# Substitutions in a minibinder against thioredoxin-like protein YusE

The target is thioredoxin-like protein YusE from Paenibacillaceae.

Target sequence: MNTKQSKITELNEKQLHALANIDIGKAAVLFTTPFCGTCKVALKMLEIVAETNVPYHLYQANINFTPFFREHWQIKSIPALVIIENGSIAKTIYAMRSVADLYEQLT

Starting binder sequence: SGARRLLREFLARVELGETPSDEEFRRALREIVKMASERNTRRFARDADEALAEAESDEDLRRRMREVLARMIRRMQ

Here is the predicted structure of the unmutated complex.
């Protein structure tokens, strides 16, 4: 495990089920694919925000390997940032325009 | 204090042209964010956006982000 890396933890479908069933307060999951340029930019922005004082637990997931959650959470396009509060979806963000914008949305 | 010394050392190394490690960057950022006003943190986010826009590679982005953090430290000293 890379304990010194500033990577956003990637969750598989089993881990997403655990996340959805365990209320850890505020969480957000960025859904991406490996071959998506806008997803790469979104991840870089989220990695920067993760180092600030935002109150969300931040994760990522590959949409191709999470078909249950793609349907269950009604994810229409990628990248998508699914906001989870107290065990349920509060909203889904598709417009991740900047670090400043993400910081604003996550505080 | 330890946090102020860590931040001063980070700043000095960047001013000398070094690129502190990712771990050193994260540690310094965590410490300064504890002290920062919301305005200063928002300024950091805008400066980070500029670094993302200007960087030519992941290595260049790392260097630019250390400079962004150094500017934040300088503003708060």
């Amino acid at each position: 495990m890379n304990t010194k890396q500033s990577k956003i933890t990637e969750l598989n479908e089993k881990q997403l089920h655990a996340l959805a069933n365990i209320d850890i307060g505020k969480a957000a999951v960025l859904f991406t694919t490996p071959f998506c340029g806008t997803c790469k930019v979104a991840l870089k922005m989220l990695e920067i925000v993760a180092e600030t004082n935002v109150p969300y637990h931040l994760y990522q997931a590959n949409i191709n390997f999470t078909p249950f959650f793609r349907e269950h959470w009604q994810i229409k396009s990628i990248p998508a940032l699914v906001i989870i509060e107290n065990g349920s979806i509060a909203k889904t963000i598709y417009a991740m325009r900047s670090v400043a914008d993400l910081y604003e949305q996550l505080t | 204090s330890g946090a102020r010394r860590l931040l001063r050392e980070f700043l000095a190394r960047v001013e000398l042209g070094e690129t502190p490690s990712d771990e050193e960057f994260r540690r310094a950022l965590r410490e300064i964010v504890k002290m920062a006003s919301e305005r200063n943190t928002r300024r950091f986010a805008r400066d980070a956006d500029e670094a993302l826009a200007e960087a030519e590679s992941d290595e260049d982005l790392r260097r630019r982000m250390r400079e962004v953090l150094a500017r934040m430290i300088r503003r708060m000293q």

All structures and effects on binding described here are computed predictions, not measurements.

## R26M

The first mutant carries R26M in binder helix 2, and its predicted affinity is far lower than that of the reference, the best design so far (here, the starting sequence). R26 hydrogen-bonds to the backbone of target K4 and rests against target Q5, S6 and E51. Methionine's side chain cannot donate a hydrogen bond, which may explain why the mutant has no reliably modelled complex.

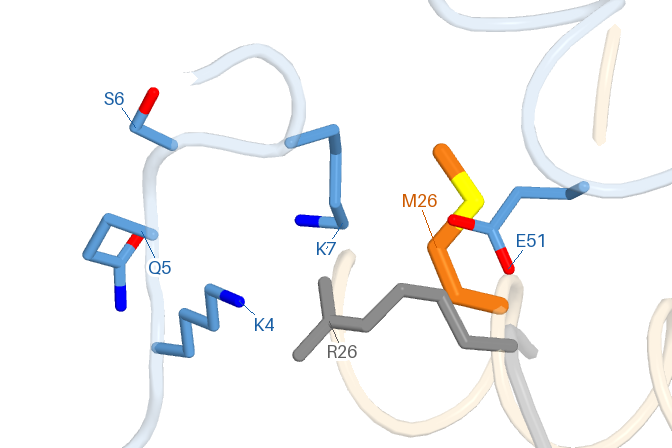
R26M beside target K4, Q5, S6, K7 and E51, with the old side chain gray, the new one orange and target residues blue. These views use one predicted model apiece and draw its polar contacts as dashes; some don't hold up in repeat predictions, and the text doesn't count them.

## E38F and R42P

Combining E38F and R42P in helix 3 is predicted to be severely damaging. Binder E38 only grazes target Y103 and T107, whereas R42 lies against Y103 and forms a salt bridge with target E104. Proline removes that positive charge and probably distorts the helix, although its effect cannot be separated from that of E38F.

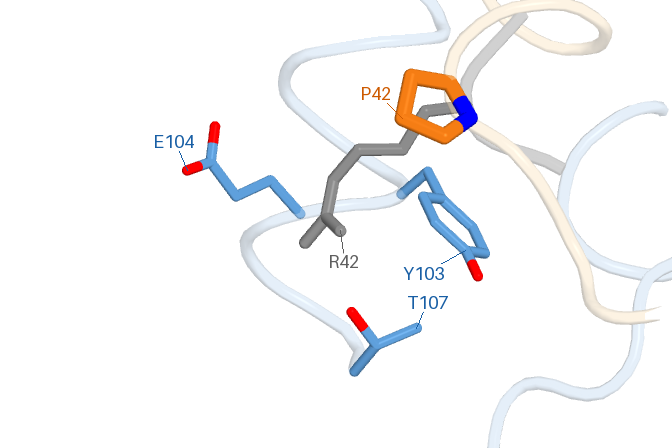
R42P with target Y103, E104 and T107.

## R30H and R42E

With R30H in helix 2 and R42E in helix 3, predicted affinity decreases sharply. Binder R30 makes only marginal contact with target E51. Glutamate at position 42 would face target E104 with a like charge, plausibly turning attraction into repulsion, but either substitution may contribute.

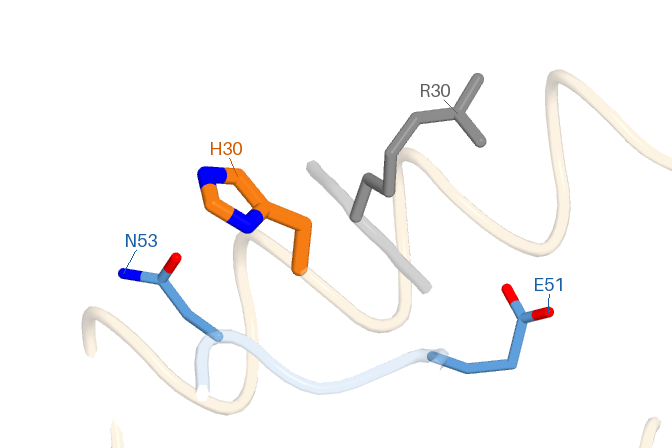
R30H with target E51 and N53.

## A45M

A45M, in helix 3, is predicted to be tolerated, leaving affinity about the same. Binder A45 sits against target V99 and A100. Methionine keeps these contacts and also reaches target T52 and Y103, presumably because its flexible chain adapts to the space. The added contacts bring no clear gain, so the reference keeps alanine.

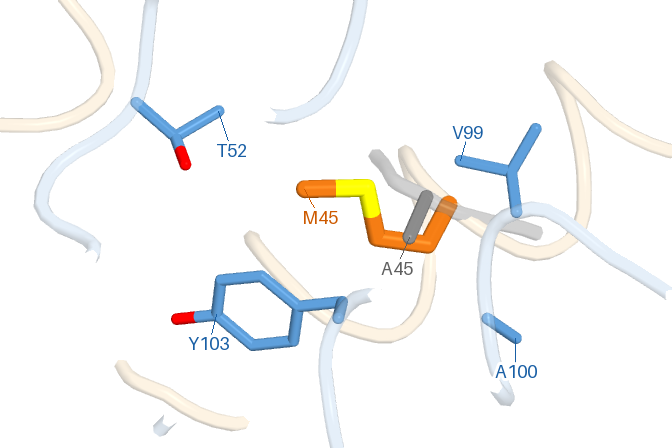
A45M with target T52, V99, A100 and Y103.

## D49P

The modelled interface deteriorates greatly with D49P in helix 3. Binder D49 touches target S98 and V99 and hydrogen-bonds to the backbone of V99 and A100. A carboxylate suits the exposed amides at the start of a target helix. Proline cannot supply those bonds and may also bend the binder's own helix.

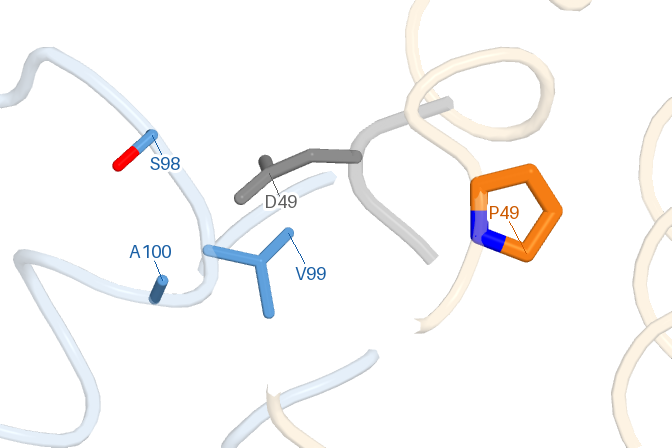
D49P, superimposed on the reference pose, with target S98, V99 and A100.

## E23Y and A45G

Together, E23Y in helix 2 and A45G in helix 3 are predicted to diminish binding drastically. Binder E23 has no persistent contact with the target. Glycine at position 45 removes the methyl group facing target V99 and A100 and tends to loosen helices. It is the likelier cause, though this mutant does not isolate it.

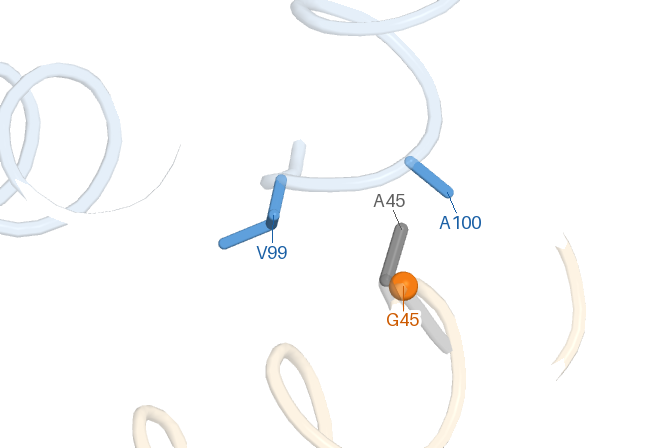
A45G, superimposed on the reference pose, with target V99 and A100.

## A45Y

Predicted affinity is much lower with A45Y, and no dependable binding arrangement emerges. Since methionine is accommodated here, the difficulty is probably the broad, rigid ring, which may not fit where alanine meets target V99 and A100.

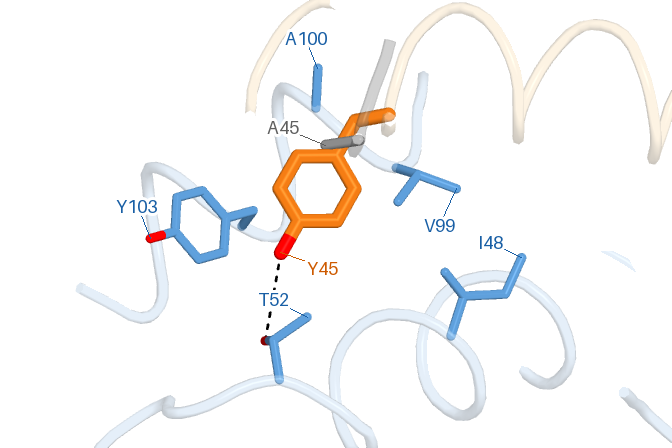
A45Y with target I48, T52, V99, A100 and Y103.

## A45L

A45L leaves predicted affinity essentially unchanged. Leucine retains the contacts with target V99 and A100 and adds Y103, but binder A48 loses its packing against V99, and binder L52 its packing against target I48. The gains and losses appear to cancel, and alanine stays.

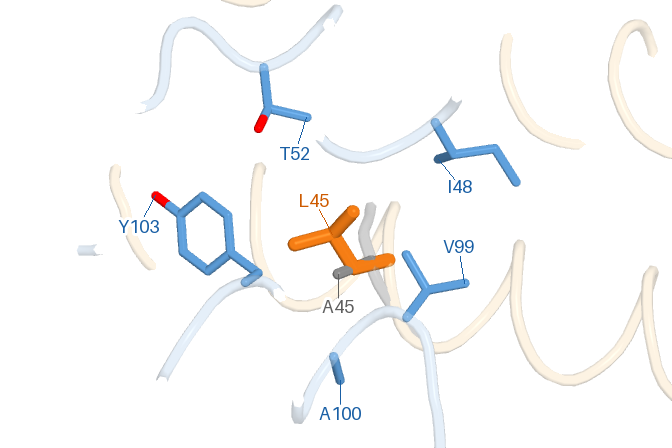
A45L with target I48, T52, V99, A100 and Y103.

## R42Y

R42Y is predicted to diminish binding, and the mutant's placement on the target is uncertain. Tyrosine could in principle lie against target Y103 as arginine does, but it cannot form the salt bridge to target E104. This single substitution suggests that the positive charge is useful.

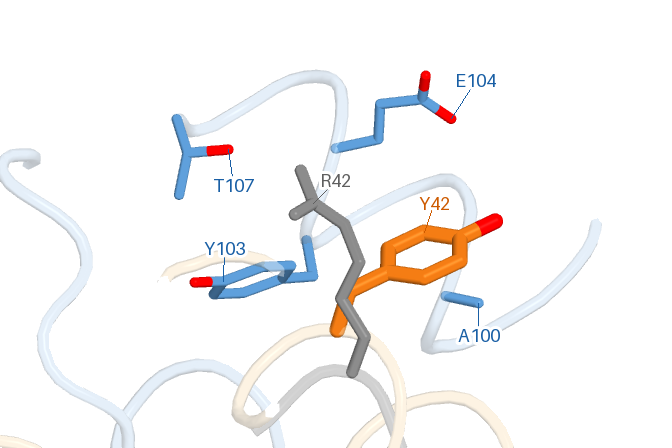
R42Y with target A100, Y103, E104 and T107.

## A45P

With A45P, predicted affinity decreases steeply. Size alone is an unlikely explanation, since methionine and leucine both fit against target V99 and A100. Proline lacks the amide hydrogen needed within a helix and probably disrupts helix 3 where it crosses the target.

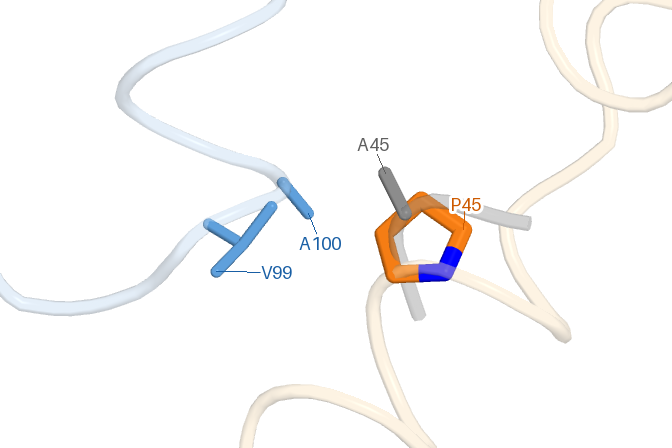
A45P with target V99 and A100.

## L52V

L52V, in helix 3, is predicted to be highly damaging. Binder L52 nestles against target K44 and I48, while the valine mutant cannot be placed with confidence. Valine is also hydrophobic, but it is shorter and branches at the β-carbon, so it may both fall short of these partners and weaken the helix.

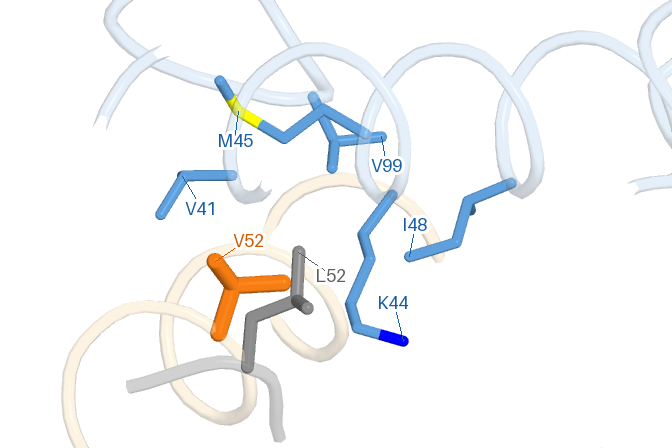
L52V with target V41, K44, M45, I48 and V99.

## V33M

V33M, in helix 2, is predicted to boost binding greatly. Binder V33 rests against target T52 and N53. Methionine keeps the packing against T52, and the contact with N53 becomes a backbone hydrogen bond. The longer, unbranched side chain may let this part of the helix settle more favorably against the target loop. This mutant becomes the reference.

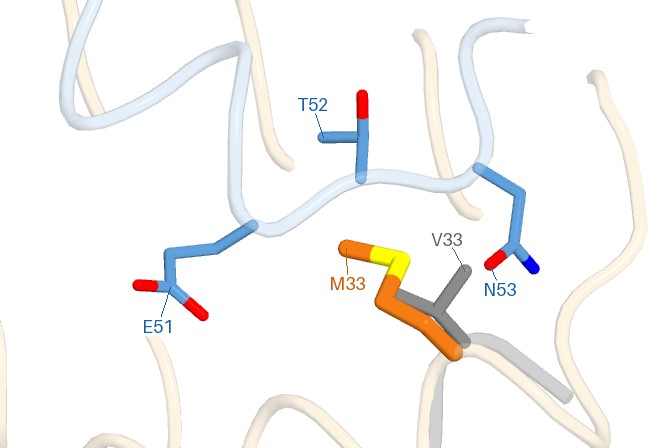
V33M with target E51, T52 and N53.

## R30K and L61V

Against the new reference, predicted affinity is lower with R30K in helix 2 and L61V in helix 4. Binder R30 brushes target E51, and binder L61 brushes target K44; neither replacement holds a steady contact. Such faint contacts do not readily explain the decline, and the pair is not kept.

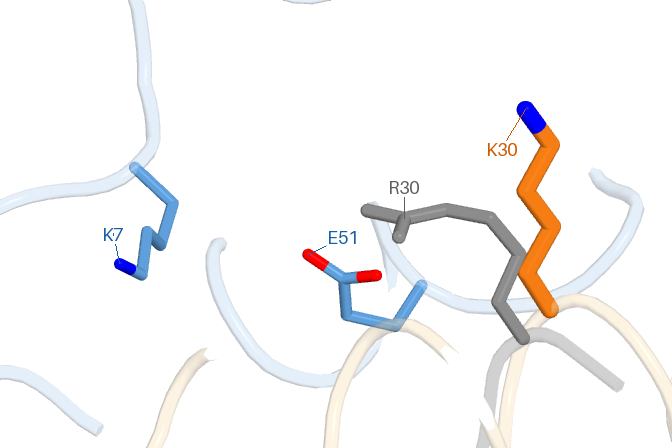
R30K with target K7 and E51.

## D49I

D49I makes the modelled interface deteriorate severely. Isoleucine's side chain cannot accept the hydrogen bonds that aspartate receives from the backbone of target V99 and A100. Its similar outcome to D49P suggests that these bonds matter, quite apart from any helix distortion by proline.

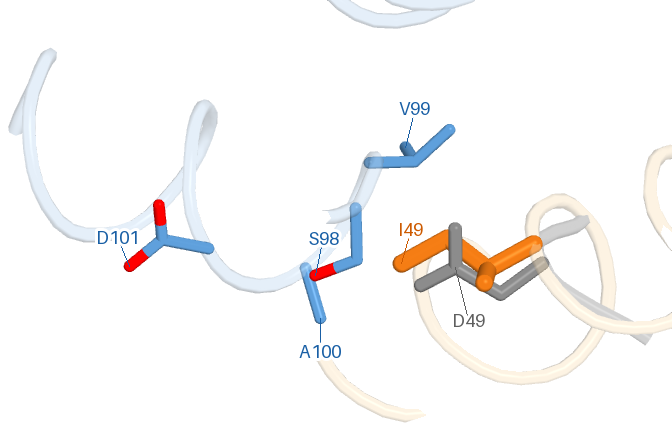
D49I, superimposed on the reference pose, with target S98, V99, A100 and D101.

## R42N and L61Q

Predicted affinity is far lower when R42N accompanies L61Q. Short, neutral asparagine cannot reproduce arginine's salt bridge to target E104 and may not reach target Y103. Binder L61 hardly meets target K44, but a polar replacement might disturb the binder's own packing. The share of each substitution is unresolved.

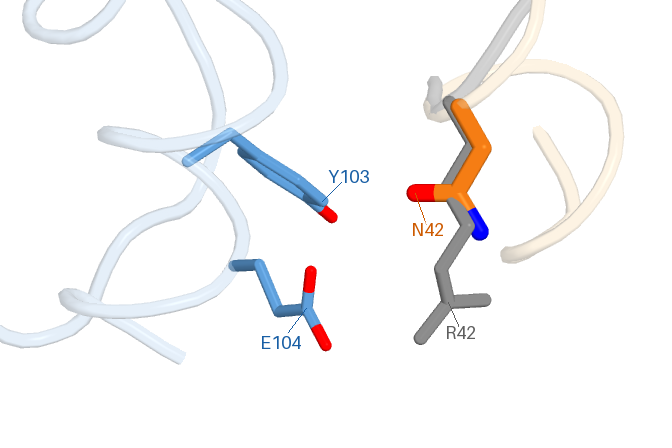
R42N with target Y103 and E104.

## L16G and E38R

The combination of L16G in helix 1 and E38R in helix 3 is predicted to be advantageous. Position 16 has no lasting target contact before or after. Where binder E38 merely skimmed target Y103, R38 forms a salt bridge with target E104, the partner of binder R42. Better charge pairing is a plausible explanation, although neither substitution is tested alone. Both pass into the reference.

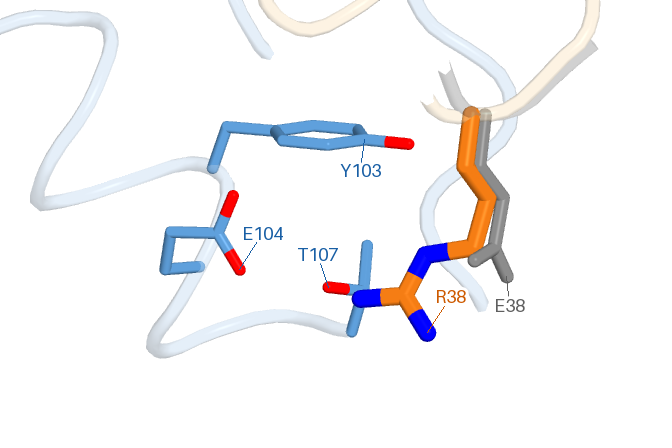
E38R with target Y103, E104 and T107.

## L29A

Predicted affinity increases with L29A in helix 2. Binder L29 presses against target E51, whereas alanine scarcely reaches it and binder F25 now packs there instead. Trimming one side chain apparently makes room for a neighbor one helical turn away. The substitution is retained.

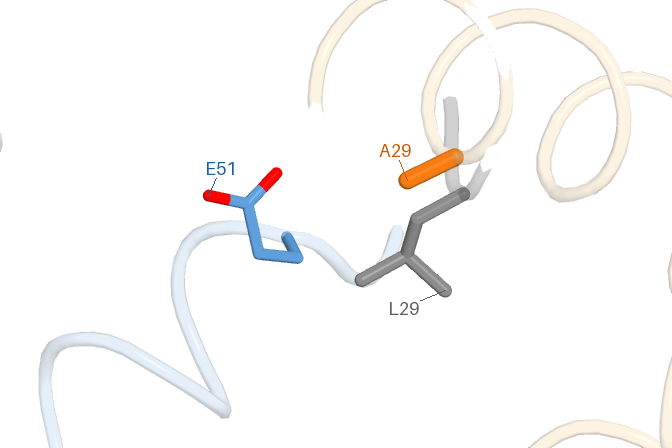
L29A with target E51.

## V33M, L16G, E38R and L29A together

The best design in the series carries these four substitutions. Its interface is modelled with confidence, and its predicted affinity is far higher than that of the starting binder.

Final binder sequence: SGARRLLREFLARVEGGETPSDEEFRRAAREIMKMASRRNTRRFARDADEALAEAESDEDLRRRMREVLARMIRRMQ

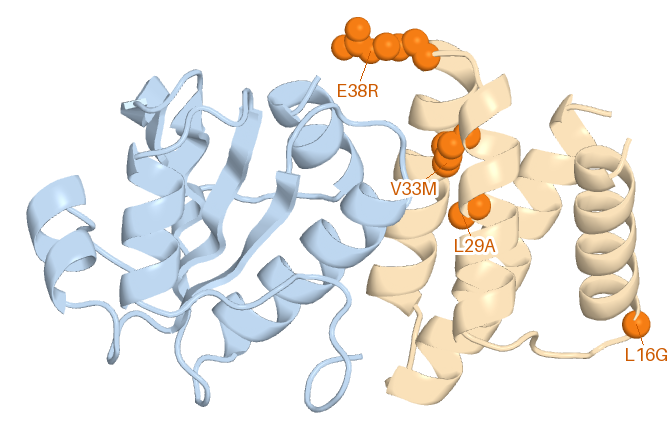
The final complex, with the target pale blue, the binder pale orange and side chains that differ from the start as orange spheres.

## What YusE wants from a binder

The predictions favor an interface carried mainly by binder helix 3. Its T41, F44, A45, A48 and L52 cover a largely nonpolar surface formed by target I48, T52, V99, A100 and Y103. From helix 4, binder M65 also meets target I48, and D58 forms a salt bridge with target K44. Among these binder positions, only 45 and 52 are varied. Position 45 accepts alanine, methionine or leucine, and position 52 strongly prefers leucine to valine.

Around this surface, the models favor specific polar partners: aspartate at binder position 49 for the backbone of target V99 and A100, and arginine at 42 for target E104. Arginine at 38, favored together with G16, also pairs with E104 and hydrogen-bonds to target T107 in the final complex. On helix 2, the preferred residues are methionine at 33, a small alanine at 29 with F25 against target E51, and arginine at 26, which in the final model lies against target K7.

The predictions argue against proline within helix 3, tyrosine and possibly glycine at 45, a shorter β-branched residue at 52, and giving up the charged side chains at 26, 42 and 49.